# A minibinder interface on small ribosomal subunit protein uS9

The binder covers a largely helical surface of small ribosomal subunit protein uS9. One target helix and the loop before it present nonpolar side chains among polar ones, while a neighboring helix ends in a pair of lysines and runs into a loop bearing a phenylalanine. All structures here are modeled, so every effect on binding is a prediction rather than a measurement.

Target sequence: MTDVTETEVVTESAEPREPVIIDRPIQTVGRRKEAVVRVRLVPGTGQFNLDGRTLENYFPNKVHQQLIKAPLVTVDRVDQFDIYAHLDGGGPSGQAGALRLAIARALILVQPEDRPALKKAGFLTRDPRAIERKKYGLKKARKAPQYSKR

Starting binder, 91 residues: PTLKELRIKLYWVFLEFLAESVPEEKADEVVVDAVEYHPNLRLFLAMILRHELYEPFAEWFRRRVERIEDEELREFHRSVYEKFIELMKQQ

In silico complex, binder last:
């Protein structure tokens, strides 16, 4: 049994957020590397259905599980929606990142006021490697083959 | 950053560190504690020390901040990083 002190009782803070009622599923897409994930977000209790599997079954790596839930935790809506996803391509790390991005985009469509928090958390950008990939792409020879055929 | 912002951002950045830089076997062990302790900043920081991850995480996090191109986001991450270092000196 966990001690009933600071760790179990109350984090600093926040009142539970009032549920937002949506009358149609919210659908978004996220991509990372070769992974493409389509998300359908519906009212629910926080369950995941990833190509018919649970979150823990599809992503046994607990770090991936937590990164996927991050947008929901950030806006305090972990148990307000069920999340259906189709995941294709890439590996587990790419799919987890793509799913996280898709969920963050869906949450903005649910409540646009959550965009600043999700942006500040960094869940709306691809990731630091996407930024470095841009730099790397500039160094790669895709620059203007025509510039100088000397 | 506010206490809530600091606690939440440190948790997510630490999880990214686990995913990118820590072997899966150790990351699986550490993440169990991270999930349990992150709501209490003091316990979370102590957990990082107990798993001997302070130096690798601090170095990784410093580099992560430097790579952020958006100035506002970078400065927010930097403020979290600096507060983290300050608090770890107090542990």
């Amino acid at each position: 049994m966990t001690d009933v002190t600071e760790t179990e009782v109350v984090t600093e803070s926040a009142e539970p957020r009032e549920p937002v009622i949506i009358d149609r599923p919210i659908q978004t897409v996220g991509r990372r590397k070769e992974a493409v994930v389509r998300v359908r977000l519906v009212p629910g209790t926080g369950q995941f259905n990833l190509d018919g599997r649970t979150l823990e079954n599809y992503f046994p790596n607990k770090v991936h599980q937590q990164l996927i839930k991050a947008p929901l935790v950030t806006v305090d809506r972990v148990d307000q929606f069920d999340i259906y996803a189709h995941l294709d391509g890439g590996g587990p790390s790419g799919q987890a990142g793509a799913l996280r991005l898709a969920i963050a985009r869906a949450l903005i469509l649910v409540q646009p006021e959550d965009r600043p928090a999700l942006k500040k958390a960094g869940f709306l950008t691809r990731d630091p490697r996407a930024i470095e990939r841009k730099k790397y792409g500039l160094k790669k020879a895709r620059k203007a083959p025509q510039y100088s055929k000397r | 950053p506010t206490l809530k912002e600091l606690r939440i951002k440190l948790y997510w950045v630490f999880l990214e560190f686990l995913a990118e830089s820590v072997p899966e076997e150790k990351a699986d062990e550490v993440v169990v504690d991270a999930v349990e302790y992150h709501p209490n900043l003091r316990l979370f920081l102590a957990m990082i020390l107990r798993h001997e991850l302070y130096e690798p995480f601090a170095e990784w996090f410093r580099r992560r901040v430097e790579r952020i191109e958006d100035e506002e986001l970078r400065e927010f991450h930097r403020s979290v990083y600096e507060k983290f270092i300050e608090l770890m000196k107090q542990q």

In the starting model, binder helix 1 lays Trp12 against target Ala70 and Phe123, Leu15 against target Gln66 and Leu67, and Leu18 against target Val63. Its Glu5 and Glu16 form salt bridges with target Lys120 and Arg100, respectively. Binder helix 2 covers target Lys62, Val63 and Gln66, and helix 5 rests against target Lys120.

Mutations always refer to the binder. Each mutant is made from, and compared with, the parent sequence, meaning the best design up to that point.

## Helix 2 and target Asn61 to Val63

The p.Asp28Gln mutant is a far better predicted binder than the starting design. Binder Asp28 only grazes target Asn61 and Lys62, whereas Gln28, in a shifted pose, lies against Asn61 and hydrogen-bonds to both that residue and the Lys62 backbone. The longer, neutral amide probably helps because it reaches farther and can donate hydrogen bonds as well as accept them. This mutant becomes the parent sequence.

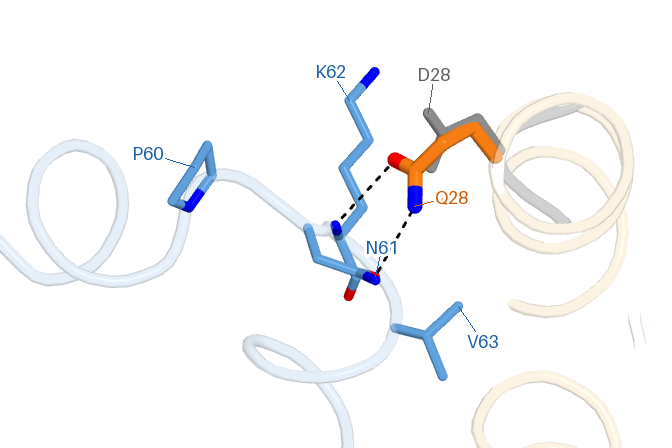
The p.Asp28Gln site, with the old binder superimposed on the new pose, shows the old side chain in gray, the new in orange, and target Pro60, Asn61, Lys62 and Val63 in blue. Dashes in these pictures mark polar contacts in a single prediction; the description keeps to bonds found in a majority of the models.

Combining p.Ala27Trp with p.Arg64Asn gives a far poorer predicted binder, and neither mutation is kept. In the parent sequence, Ala27 on helix 2 lightly touches target Val63, and Arg64 on helix 4 has no lasting target contact. The mutant cannot be placed reliably on the target, so its contacts are unknown. Crowding by the bulky tryptophan is plausible, but cannot be separated from an effect at position 64.

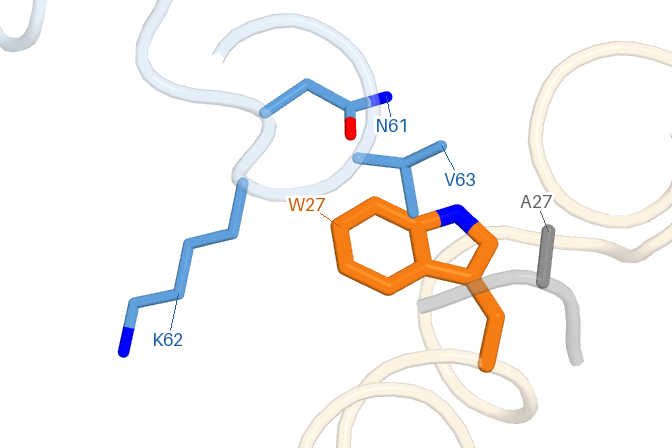
Binder p.Ala27Trp is shown beside target Asn61, Lys62 and Val63.

With p.Val31Thr and p.Glu69Gln, the mutant is a much poorer predicted binder, so the parent sequence stands. Binder Thr31 meets target Lys62 and Val63 as valine does, while loop residue 69 loses a faint contact with target Arg126. The pose moves, bringing binder Leu15 onto target Val63 but costing binder Gln28 its hydrogen bonds. Replacing a methyl with a hydroxyl may unsettle the nonpolar packing at position 31, although neither mutation is tested alone.

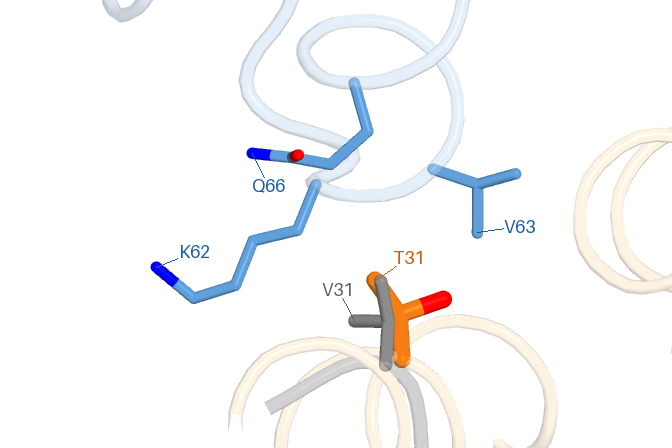
Target Lys62, Val63 and Gln66 are drawn around binder p.Val31Thr.

## Helix 1 and the interface margins

The mutant carrying p.Lys9Val and p.Pro39Arg is a better predicted binder, and both mutations enter the parent sequence. On binder helix 1, Lys9 hydrogen-bonds to the backbone of target Ala121, whereas Val9 merely brushes target Lys120 and Ala121. Binder loop residue 39 trades a light touch on target Val10 for a hydrogen bond to target Ser13. The binder also resettles, and its His77 gains a hydrogen bond to the target Lys120 backbone. The new bonds may outweigh the lost one, but the credit belongs to the pair.

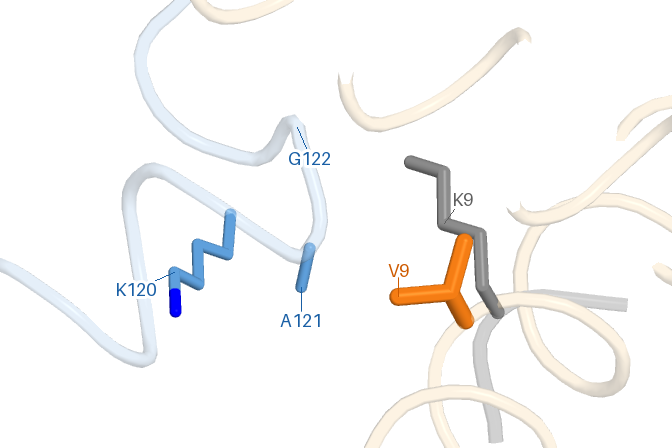
Binder p.Lys9Val appears with target Lys120, Ala121 and Gly122.

On its own, p.Glu5Gly yields a comparable predicted binder and is not carried forward. Glycine removes the salt bridge from binder helix 1 to target Lys120 and offers no stable contact in return. That bridge seems to contribute little, as is common for charge pairs that compete with water.

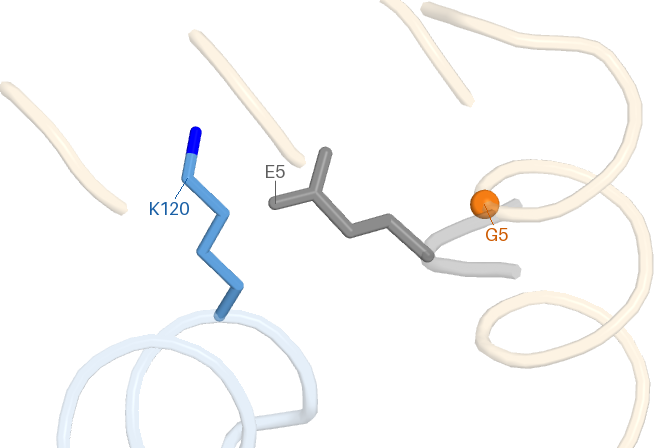
Binder p.Glu5Gly is shown with target Lys120.

The p.Lys26Leu and p.Glu52Gly mutant is neither a better nor a poorer predicted binder, leaving the parent sequence unchanged. Binder positions 26, on helix 2, and 52, in a loop, have no persistent target contact before or after. Elsewhere, the salt bridge between binder Arg7 and target Glu12 disappears at no evident cost.

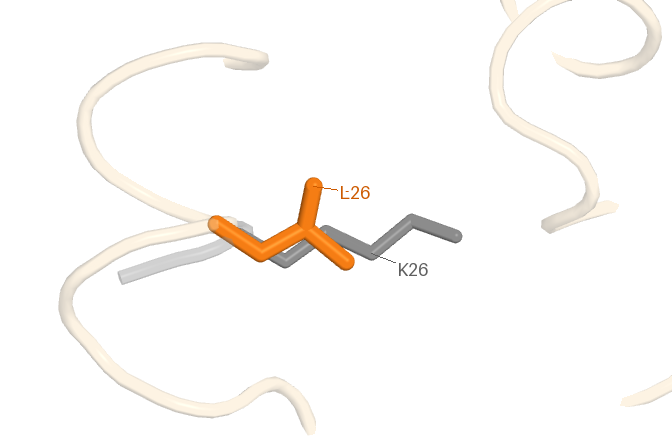
Binder p.Lys26Leu is shown with no target residue near enough to draw.

A far poorer predicted binder results from p.Leu15Met with p.Leu18Tyr, so both helix 1 leucines stay. Binder Met15 keeps the contacts with target Gln66 and Leu67 and adds Val63, which binder residue 18 touches as either leucine or tyrosine. Binder Tyr11 gains a hydrogen bond to target Gln66, and binder Trp12 also settles against that glutamine. However, binder Gln28 loses its packing on target Asn61 and its bond to the Lys62 backbone, and binder Arg7 loses its salt bridge. The longer side chains may crowd target Val63 and displace helix 2, though their separate effects are unknown. Added contacts need not mean a better fit.

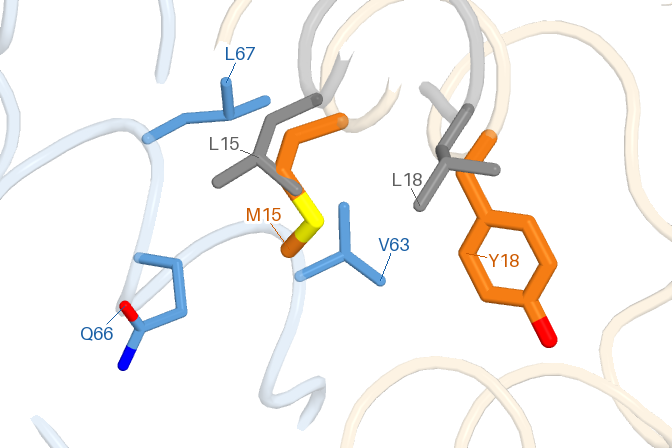
Binder p.Leu15Met and p.Leu18Tyr are drawn with target Val63, Gln66 and Leu67.

Pairing p.Glu24Gln with p.Arg39Asn makes an essentially equivalent predicted binder, which is not adopted. Binder residue 24, on helix 2, skims target Asn61 in either form. Binder Asn39 lacks the arginine's hydrogen bond to target Ser13, and binder Arg7 again parts from target Glu12. These links near the target's N terminus therefore look dispensable.

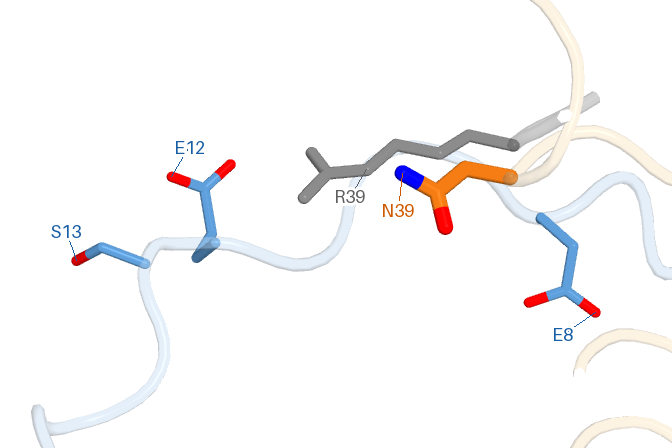
Binder p.Arg39Asn appears alongside target Glu8, Glu12 and Ser13.

Together, p.Trp12Asn and p.Arg39Leu produce a better predicted binder, which becomes the parent sequence. Binder Trp12 lies across target Ala70, Val73 and Phe123 and hydrogen-bonds to target Thr74, while Asn12 retains only the Phe123 contact. Binder Leu39 has no lasting partner, and the links to target Ser13 and Glu12 are gone. In the adjusted pose, binder Ile8 reaches target Thr74, and binder Val31 gains packing against target Lys62 and Gln66. Removing the large indole may let the helices seat more favorably, but a contribution from Leu39 cannot be excluded.

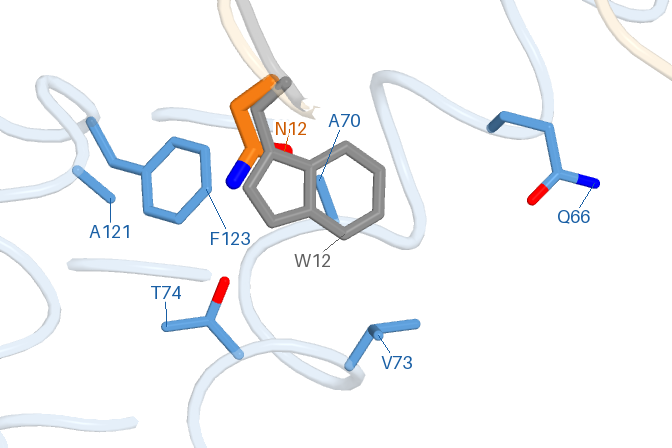
Binder p.Trp12Asn is shown with target Gln66, Ala70, Val73, Thr74, Ala121 and Phe123.

## Helix 5 and the polar contacts of helices 1 and 2

The p.Phe76His and p.Lys83Ala mutant is about as good a predicted binder as the parent sequence, which is retained. Despite a change in pose, binder His76 leans on target Lys120 as phenylalanine does, suggesting that either ring can cover the lysine's hydrocarbon stem. Binder position 83, also on helix 5, makes no sustained contact with either side chain.

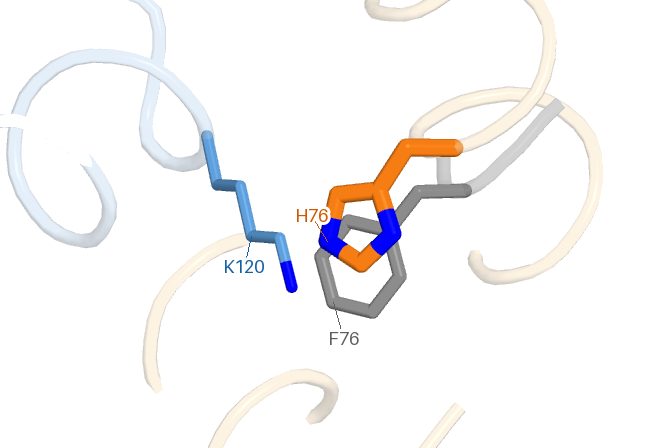
Target Lys120 is drawn beside binder p.Phe76His.

Introducing p.His77Gln and p.Ser79Gly on helix 5 gives a similar predicted binder, and neither is kept. Binder Gln77 preserves the histidine's hydrogen bond to the target Lys120 backbone, while position 79 engages the target in neither form. The binder repositions and its Asn12 gains a hydrogen bond to target Thr74, without clear benefit.

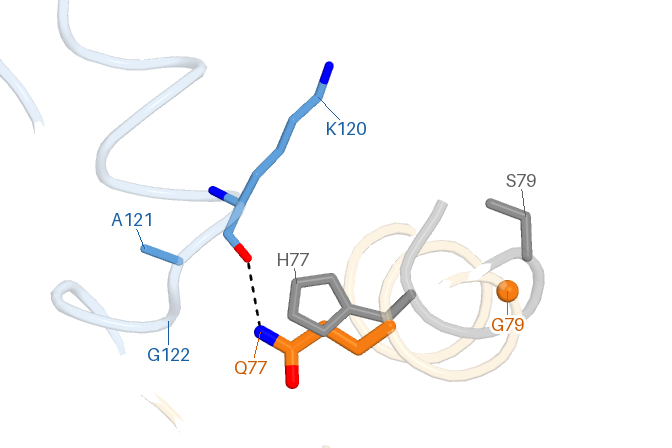
Binder p.His77Gln and p.Ser79Gly appear with target Lys120, Ala121 and Gly122.

With p.Glu5Tyr and p.Gln28His, the mutant is on a par with the parent sequence as a predicted binder and does not replace it. Binder Tyr5 exchanges the salt bridge for packing against target Ala117 and Lys120. Binder His28 sits against target Asn61 and Lys62 and keeps the Lys62 backbone bond, so histidine can apparently fill the glutamine's role. As the pose changes, binder Ile8, Asn12 and His38 gain contacts with target Ala121, Thr74 and Val73, respectively. Perhaps offsetting these, binder Glu24 leaves target Asn61 and binder Asp70 loses its salt bridge to target Lys119.

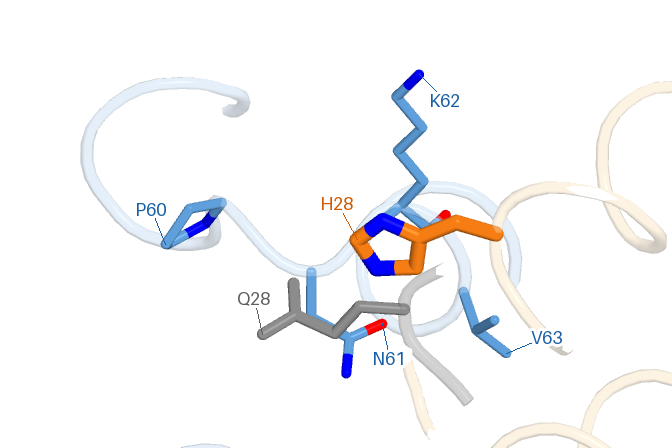
Binder p.Gln28His is drawn with target Pro60, Asn61, Lys62 and Val63.

The single mutation p.Glu16Ile leaves a comparable predicted binder and is set aside. The salt bridge from binder helix 1 to target Arg100 gives way to glancing contacts with target Leu67 and Arg100. In the altered pose, binder Asn12 hydrogen-bonds to target Thr74. Either that bond compensates, or the bridge may matter little.

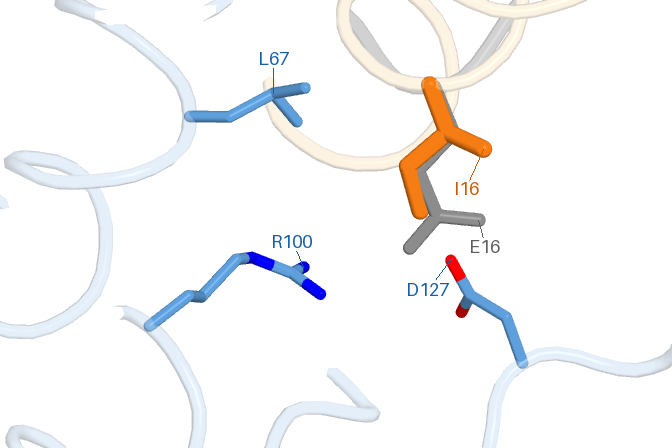
Binder p.Glu16Ile is shown with target Leu67, Arg100 and Asp127, with the old binder overlaid on the new pose.

An equivalent predicted binder comes from p.Glu24Leu plus p.His77Met, so the parent sequence holds. Binder Leu24 rests on target Asn61 as glutamate does. Binder Met77 loses the backbone hydrogen bond and only skims target Lys120, Ala121 and Gly122. With the accompanying movement, binder Asn12 bonds to target Thr74, and binder Gln28 transfers its packing from target Asn61 to Lys62. The bond at position 77 thus appears replaceable in this setting.

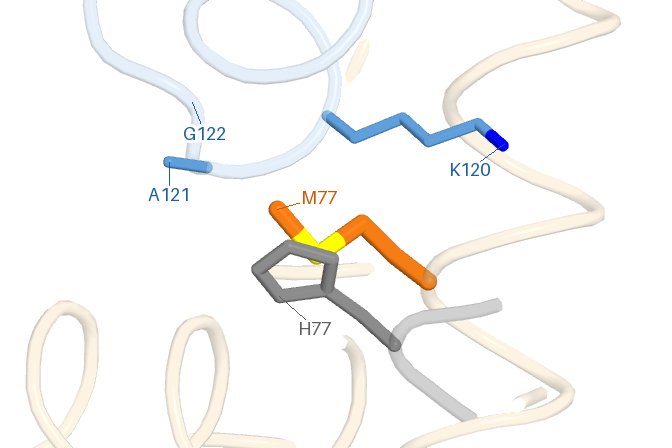
Target Lys120, Ala121 and Gly122 are drawn near binder p.His77Met.

The p.Phe76Leu mutant is much the same as a predicted binder and is not carried forward. Binder Leu76 maintains the packing against target Lys120, and a shift in pose adds packing of binder Glu5 on that lysine and binder Ile8 on target Ala121. An aromatic ring seems unnecessary at this helix 5 position.

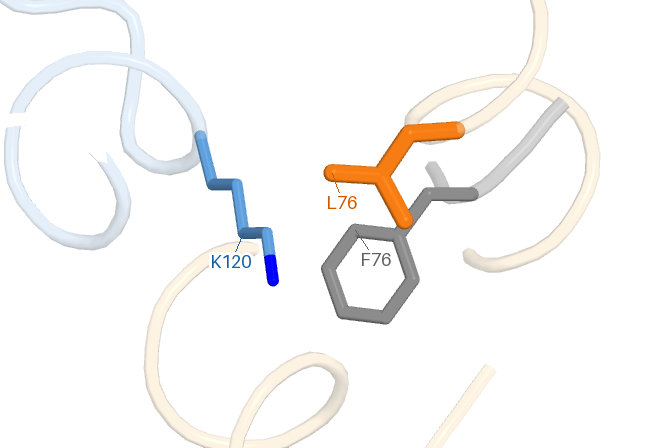
Binder p.Phe76Leu is shown next to target Lys120.

## The whole interface

The best design overall carries p.Lys9Val, p.Trp12Asn, p.Asp28Gln and p.Pro39Leu relative to the start. It is a far better predicted binder than the starting design, and its interface is modeled with confidence.

Final binder sequence: PTLKELRIVLYNVFLEFLAESVPEEKAQEVVVDAVEYHLNLRLFLAMILRHELYEPFAEWFRRRVERIEDEELREFHRSVYEKFIELMKQQ

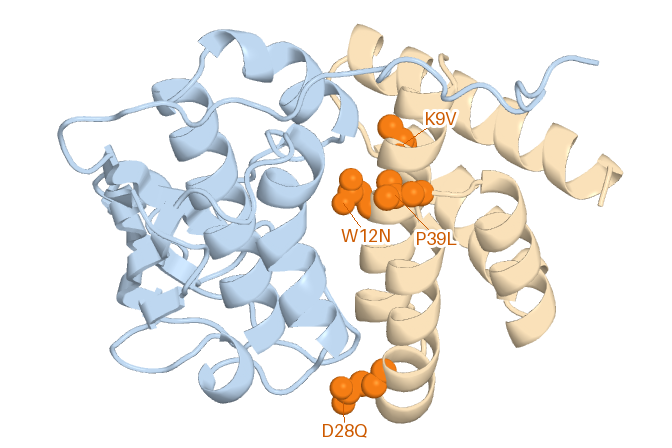
The whole final complex shows the target in pale blue and the binder in pale orange, with side chains that differ from the start as orange spheres.

The predictions favor a binder whose position 28 reaches target Asn61 and hydrogen-bonds to the Lys62 backbone. Glutamine does far better there than aspartate, and histidine appears to serve too. Nearby, they favor aliphatic side chains, binder Leu15, Leu18 and Val31, over target Lys62, Val63, Gln66 and Leu67. The smaller Val9 and Asn12 are also favored, though each arrives together with a change at binder position 39.

Around target Lys120, the predictions are more permissive. Binder position 76 accepts phenylalanine, histidine or leucine, and position 77 accepts histidine, glutamine or methionine. The salt bridges from binder Glu5 and Glu16 can each be given up.

The changes to avoid, all inferred from paired mutations, cluster around target Val63: bulk at binder position 27, longer side chains at 15 and 18 together, and a polar replacement at 31. Above all, the predictions favor packing that leaves binder residue 28 bonded to the target backbone.